Designing a minibinder against Spiroplasma ribonuclease P protein

The target is the protein component of ribonuclease P from Spiroplasma, part of the enzyme that trims the 5′ leader from precursor tRNA.

Target sequence, possibly a single domain: MTNAKKLRIVKKNHEFQDIINKKRFVKNNLFVVYFFKKEDQFLRYGISVGKKLGNAVLRNKAKRQVRMIMRTHLEEISLIKADIIILVRNNFLRSDFKESSNLLVGLIKNIK

Starting binder, 68 residues: MEDEFEDILSQVDLDDRDLVHIRAAYRLAEAGDDEDVALELAENYAVEMSPRQRRRLIRLLERAHAAN

This is the structural model for those sequences.
Amino acid sequence: MTNAKKLRIVKKNHEFQDIINKKRFVKNNLFVVYFFKKEDQFLRYGISVGKKLGNAVLRNKAKRQVRMIMRTHLEEISLIKADIIILVRNNFLRSDFKESSNLLVGLIKNIK
Amino acid sequence: MEDEFEDILSQVDLDDRDLVHIRAAYRLAEAGDDEDVALELAENYAVEMSPRQRRRLIRLLERAHAAN
């Protein structure tokens, strides 16, 4: 498979802190999405999964599923000019994946 | 209340990512917005704190939210 572009990822703790310190977020039952709007830069995202969700295997599964949602919906969301941090709430792994995908994408599109 | 928050943090051994979210929880509570998010952040990222220090943190967040 030829991928011309990859979604950009926020990895560094100080970048997480900077985004969260803006105190702007949208939320639903499965996600809290912190955001910082940008003028010139397309979407960059980070994923955070709290330790109460489960052990490392379950937390890594949650992260992989969120990354899959982001890749699957690239065309809908990649033009949003923001840095975001996606907090995965505890019920995510018990929820239907298609429903979870729609909830996350809808939430991200509301950032505008 | 910020002095009490920093005292709590001085007595715990949390990794950097947990600290980011715990500090975010305090800032949300201090702003008086979305107490449920602030408490959920604390519940999710303070798992490795002792039960006593977690209760102390949660009570502090509730007081900070109520003061606003």
């Amino acid at each position: 498979m030829t991928n011309a572009k990859k979604l950009r990822i926020v990895k560094k703790n100080h970048e997480f802190q900077d985004i969260i310190n803006k105190k702007r977020f949208v939320k639903n039952n499965l996600f809290v999405v912190y955001f910082f709007k940008k003028e010139d830069q397309f979407l960059r995202y980070g994923i955070s999964v709290g330790k109460k969700l489960g052990n490392a295997v379950l937390r890594n599964k949650a992260k992989r599923q969120v990354r899959m949602i982001m890749r699957t919906h690239l065309e809908e969301i990649s033009l949003i000019k923001a840095d975001i941090i996606i907090l995965v709430r505890n019920n995510f792994l018990r929820s239907d994946f298609k429903e979870s995908s729609n909830l996350l994408v809808g939430l991200i599109k509301n950032i505008k | 209340m910020e002095d009490e928050f920093e005292d709590i943090l001085s007595q715990v051994d949390l990794d950097d990512r947990d600290l980011v979210h715990i500090r975010a929880a305090y800032r949300l509570a201090e702003a008086g917005d979305d107490e449920d998010v602030a408490l959920e952040l604390a519940e999710n990222y303070a798992v490795e704190m002792s039960p006593r220090q977690r209760r102390r943190l949660i009570r502090l967040l509730e007081r900070a939210h109520a003061a606003n």

The target site includes helical residues such as F16, I20, K51, K52 and N90, strand residues such as F25, K27, Y34, S48 and L87, and loop residues such as K11 and R89. All structures and binding outcomes here are computed by a model, not measured. Each candidate carries substitutions in the binder and is compared with the baseline, the best design so far. The first baseline is the starting binder, which the model cannot place on the target with confidence.

1. H21->L gives a far better predicted binder and becomes the baseline. A defined complex now appears, with L21, in the binder's second helix, resting against target F16, I20 and L87. These side chains form a nonpolar patch, which probably suits leucine better than the more polar histidine.

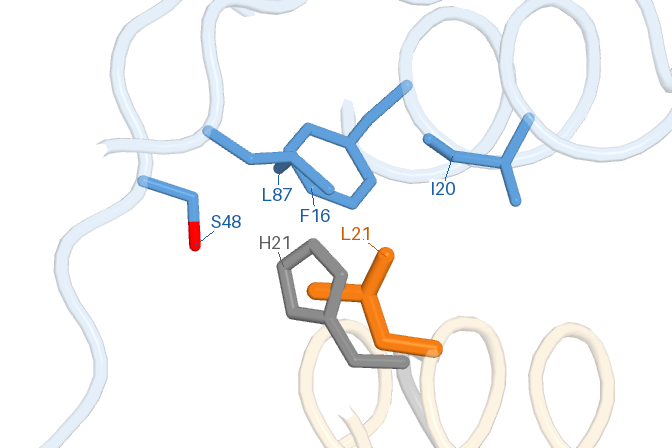
H21->L near target F16, I20 and L87, with the old side chain in gray, the new one in orange and target residues in blue. Each close-up shows one of several predicted models, with close polar atoms joined by dashes; the text counts only contacts that most of the models share.

2. With V20->I/L41->M, predicted affinity increases, and both are kept. Binder I20 meets the same target residues as valine did (F16, Q17 and I20), while M41 in the third helix settles onto target L87, which leucine only grazed. Binder Y45 gains a hydrogen bond to the target S48 backbone, and binder N44 loses one to the K52 backbone. Fuller nonpolar packing may explain the gain, but neither substitution can be credited alone.

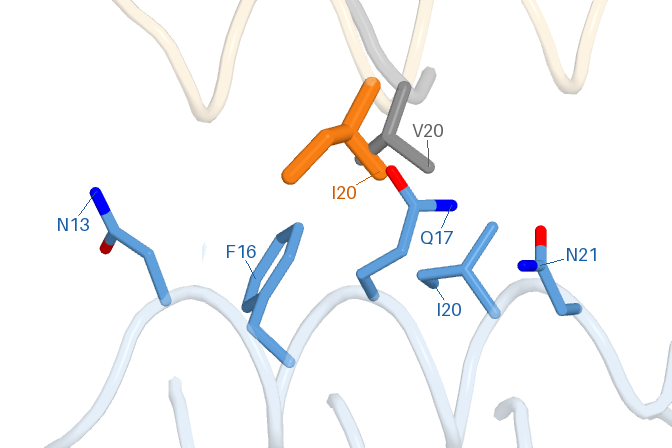
V20->I beside target F16, Q17 and I20.

3. R17->I/A24->M is predicted to bind far worse and is dropped. No reliable placement remains. In the baseline's second helix, R17 hydrogen-bonds to target N13 and the K11 backbone and lies against F16; isoleucine's side chain cannot make those bonds. Binder A24 only brushes target I20 and Y34, but methionine might crowd them.

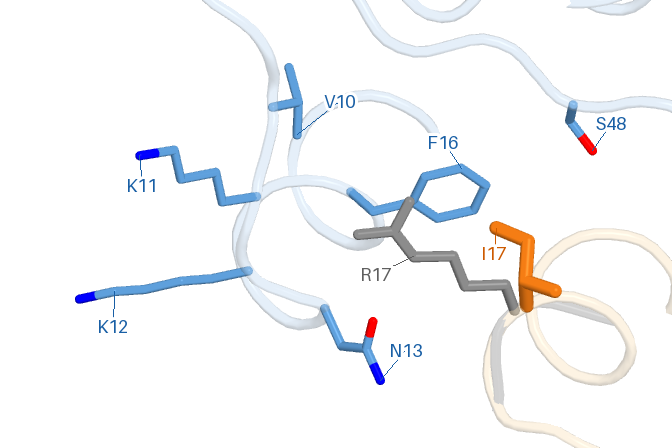
R17->I overlaid on the baseline pose, near target K11, N13 and F16.

4. L21->E/L28->P is a far poorer predicted binder, so the baseline stands. The model again finds no convincing complex. Glutamate brings a charge to the nonpolar patch around target F16, while proline replaces a leucine that covers target F25 and may distort the second helix. Either could be responsible.

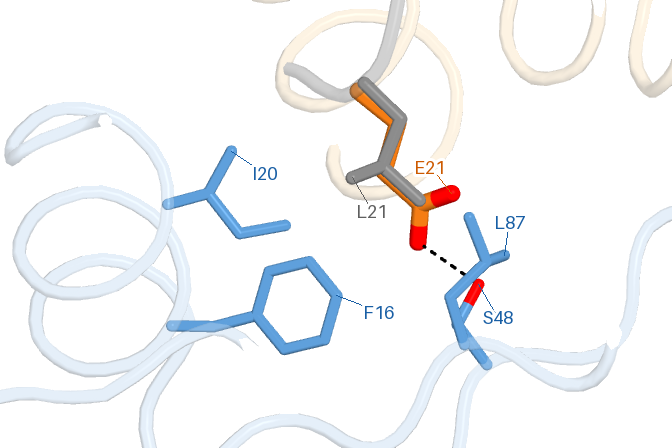
L21->E near target F16, I20 and L87.

5. R17->N/E43->G is much less likely to bind, by the model, and is discarded. Binder N17 retains the contacts with target N13 and F16 but loses the bond to the K11 backbone. In the third helix, G43 gives up a salt bridge to target K52, and Y45 loses its bond to the S48 backbone. Asparagine's shorter reach and glycine's weak helix preference may both contribute.

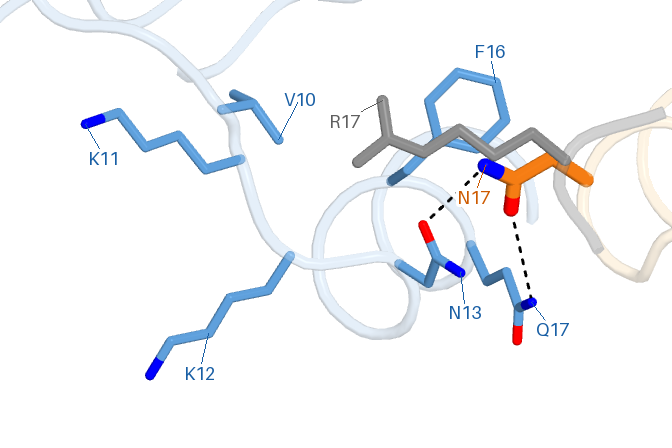
R17->N near target K11, N13 and F16.

6. L21->H lowers predicted affinity sharply, and leucine stays. Histidine still touches target I20 and L87 and even hydrogen-bonds to S48, but it leaves F16. Neighboring binder I20 also loses its packing on target F16 and I20. A new hydrogen bond apparently does not repay the lost nonpolar contact.

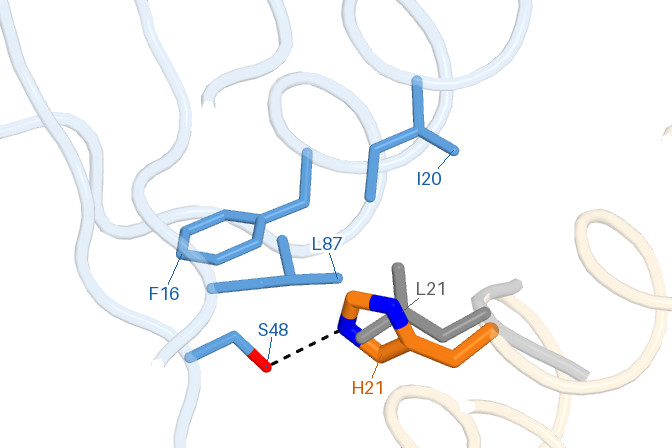
L21->H among target F16, I20, S48 and L87.

7. I20->V/V47->P is predicted to bind much worse and is rejected. Binder V20 keeps the same partners as isoleucine. In the loop after the third helix, valine touches target K51 and K52, but P47 touches only K51, and binder E48 stops packing against that lysine. Proline may restrict the loop unfavorably, although the smaller residue at 20 could also matter.

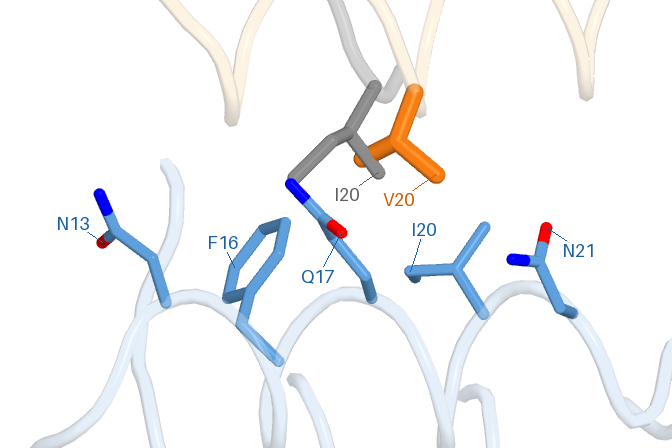
I20->V beside target F16, Q17 and I20.

8. For D34->E/E48->K, two loop substitutions, predicted affinity decreases greatly, and neither is kept. Binder E34 preserves the salt bridge to target K27 and the contact with F25. Binder K48, however, loses glutamate's salt bridge to target K51 and finds no stable partner, while binder I20 and L21 both leave target I20. Reversing a charge beside a lysine is the likelier cause.

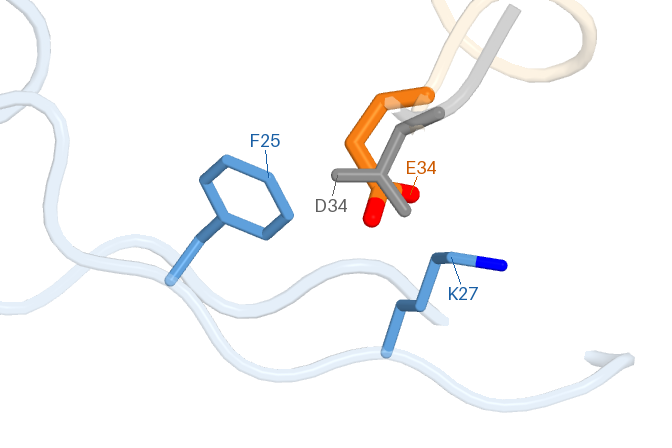
D34->E beside target F25 and K27.

9. N44->H/Y45->F makes a much poorer predicted binder and is set aside. Its position on the target becomes uncertain. In the baseline's third helix, N44 hydrogen-bonds to target N90 and pairs backbone to backbone with K51, while Y45 bonds to S48 and lies over V49 and G50. Phenylalanine lacks tyrosine's hydroxyl and histidine is bulkier than asparagine, so either may upset this network.

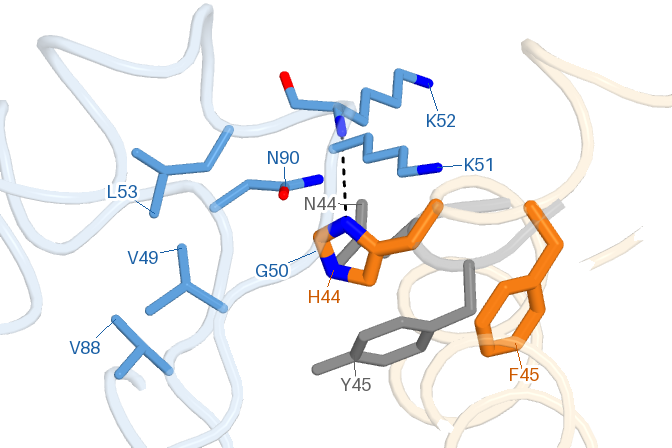
N44->H/Y45->F near target V49, G50, K51 and N90.

10. L21->Y/E43->Y is far less likely to bind, by the model, and the baseline holds. Binder Y21 touches target F16 and S48 but loses I20 and L87, suggesting that the ring fits leucine's niche badly. Binder Y43 trades the salt bridge to target K52 for a glancing contact. The two effects cannot be separated here.

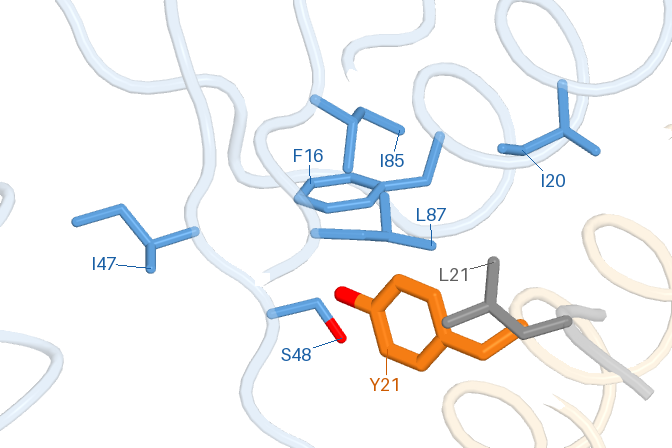
L21->Y among target F16, I20, S48 and L87.

11. E43->S leaves predicted affinity about unchanged and is not adopted. Serine hydrogen-bonds to target K52 in place of the salt bridge, and binder N44 regains its backbone bond to that lysine. A negative charge at 43 therefore seems dispensable.

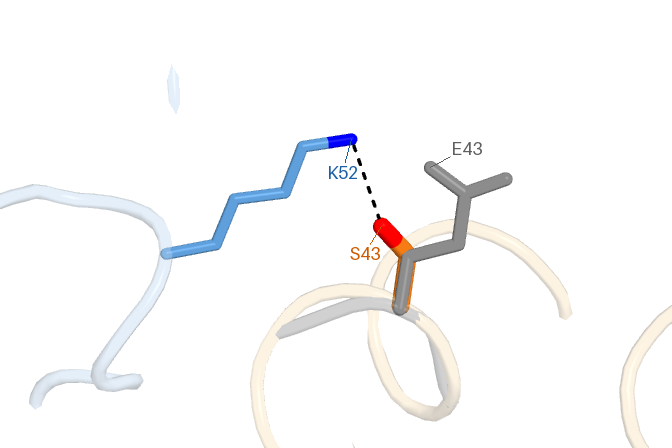
E43->S beside target K52.

12. I20->M/N44->S is predicted to bind worse and is dropped. Binder M20 keeps isoleucine's partners, and S44 keeps the bonds to target K51 and N90 while adding a backbone bond to K52. Binder Y45 loses its bond to the S48 backbone, but otherwise the contacts do little to explain the decline.

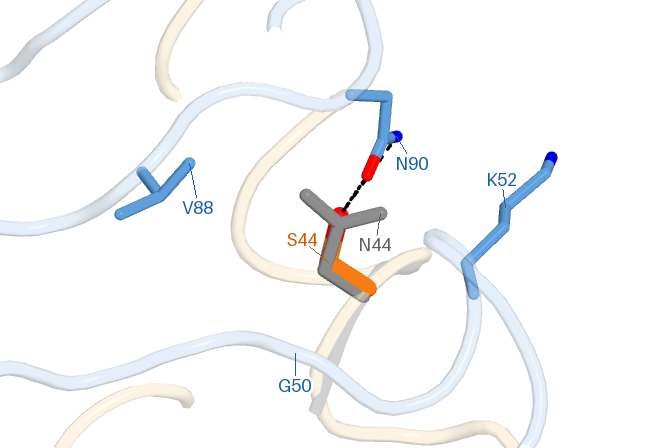
N44->S near target G50, K52 and N90.

13. E43->Y/V47->G is a better predicted binder and becomes the baseline. Binder Y43 now lies against target K52, whose long carbon chain can suit an aromatic ring, while G47 scarcely touches K51 and K52. Binder N44 gains a backbone bond to K52, and binder R54 packs against that lysine despite their like charges; Y45 loses one of its bonds to target S48. Glycine may let the loop readjust, but the gain belongs to the pair. Since Y43 is tolerated here, Y21 looks the likelier problem in candidate 10.

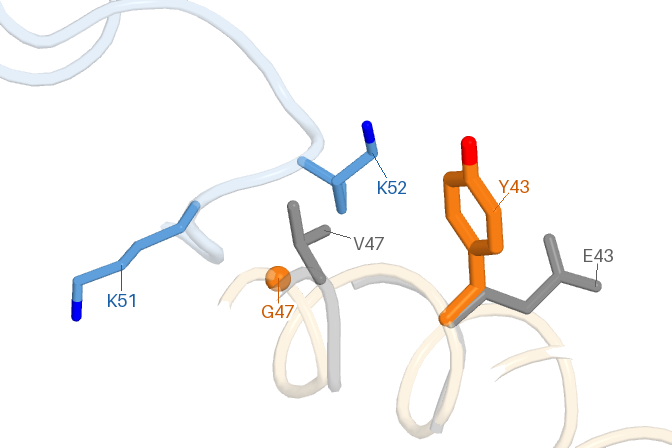
E43->Y/V47->G beside target K51 and K52.

14. With Y45->R/G47->Y, predicted affinity falls steeply, and the baseline is retained. The model cannot settle on a pose. Baseline Y45 bonds to the target S48 backbone and covers S48, V49, G50 and L87. Arginine removes that ring and brings positive charge near the target's lysines, while tyrosine at 47 may crowd the loop.

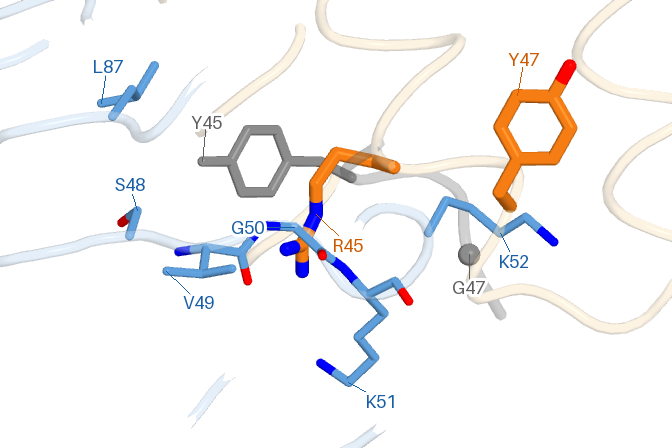
Y45->R/G47->Y overlaid on the baseline pose, near target S48, G50, K51, K52 and L87.

15. E48->K alone is predicted to bind far worse and is rejected. Glutamate rests against target K51, whereas lysine holds no lasting contact, probably because the positive charges repel. This supports the reading of candidate 8.

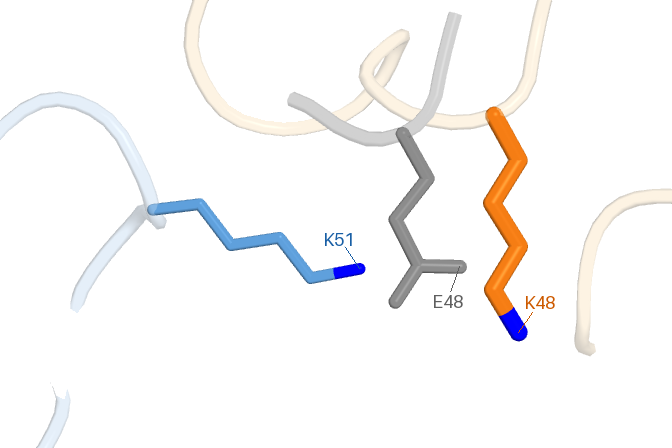
E48->K near target K51.

16. D15->W yields a far poorer predicted binder and is discarded. D15, in the loop before the second helix, forms a salt bridge with target K51; with tryptophan, no dependable complex emerges. Lost charge pairing, added bulk or both may be the cause.

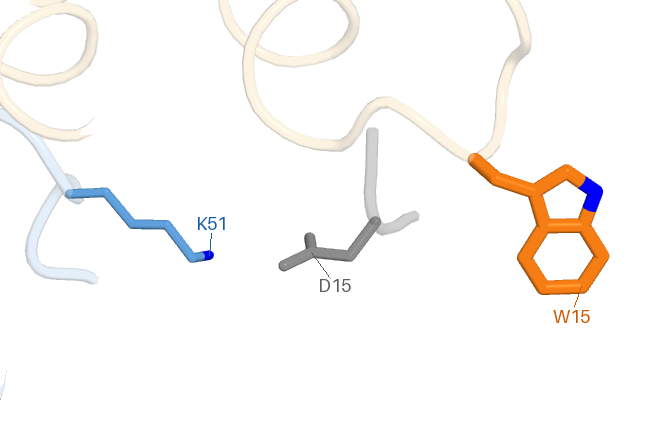
D15->W overlaid on the baseline pose, near target K51.

17. A31->S/A64->V is more likely to bind, by the model, and becomes the baseline. These positions, in the second and fourth helices, make no sustained target contact before or after. Binder R27 loses a hydrogen bond to target N21. The contacts do not explain the improvement.

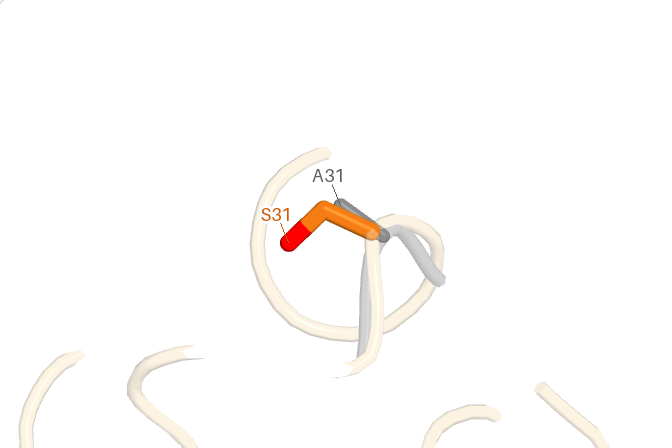
A31->S, with no target residue close enough to be drawn.

18. D18->Q/N44->D is predicted to bind much worse and is not kept. Binder Q18, in the second helix, gives up a salt bridge to target K51, and binder D15 loses its own as well. Binder D44 merely touches target G50, losing the bonds to K51, K52 and N90, and binder E40 also leaves N90. Added negative charge at 44 evidently does not make up for these losses, though either substitution could drive them.

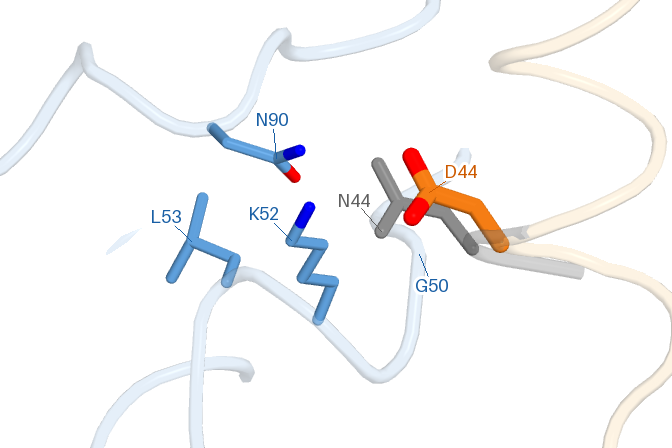
N44->D near target G50, K52 and N90.

The best design is candidate 17, carrying V20->I/H21->L/A31->S/L41->M/E43->Y/V47->G/A64->V. It is a far better predicted binder than the start, with a confidently modelled interface.

Final sequence: MEDEFEDILSQVDLDDRDLILIRAAYRLAESGDDEDVALEMAYNYAGEMSPRQRRRLIRLLERVHAAN

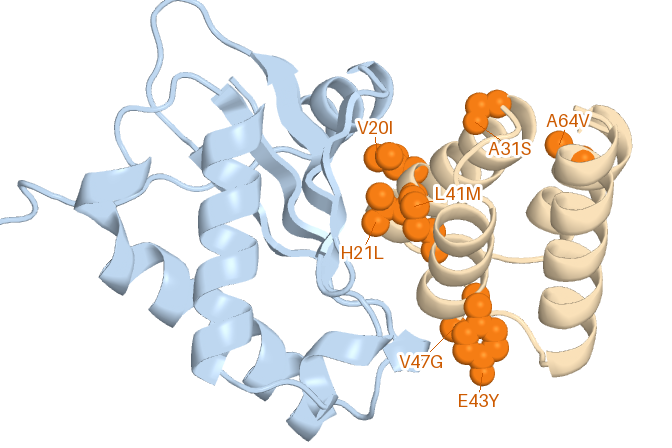
The final complex, with the target in pale blue, the binder in pale orange and side chains that differ from the start as orange spheres.

The predictions favor a nonpolar center on the binder. Leucine at 21, facing target F16, I20 and L87, has the clearest support. It is flanked by I20 and M41, with L28 covering target F25.

Around this center they favor acidic residues facing the target's basic ones: binder D15, D18 and E48 toward K51, D34 toward K27, and D36 and E40 toward R89. Of these, only D15 and E48 are tested singly. They also favor keeping the hydrogen bonds from binder R17 to target K11 and N13, from N44 to K51, K52 and N90, and from Y45 to S48, though this evidence comes from paired substitutions. Position 43 is more permissive, and tyrosine there does well alongside glycine at 47.

The predictions disfavor histidine at 21, lysine at 48 and tryptophan at 15. Less directly, they argue against a charge or a large ring at 21, proline at 28 or 47, and replacing R17, N44 or Y45.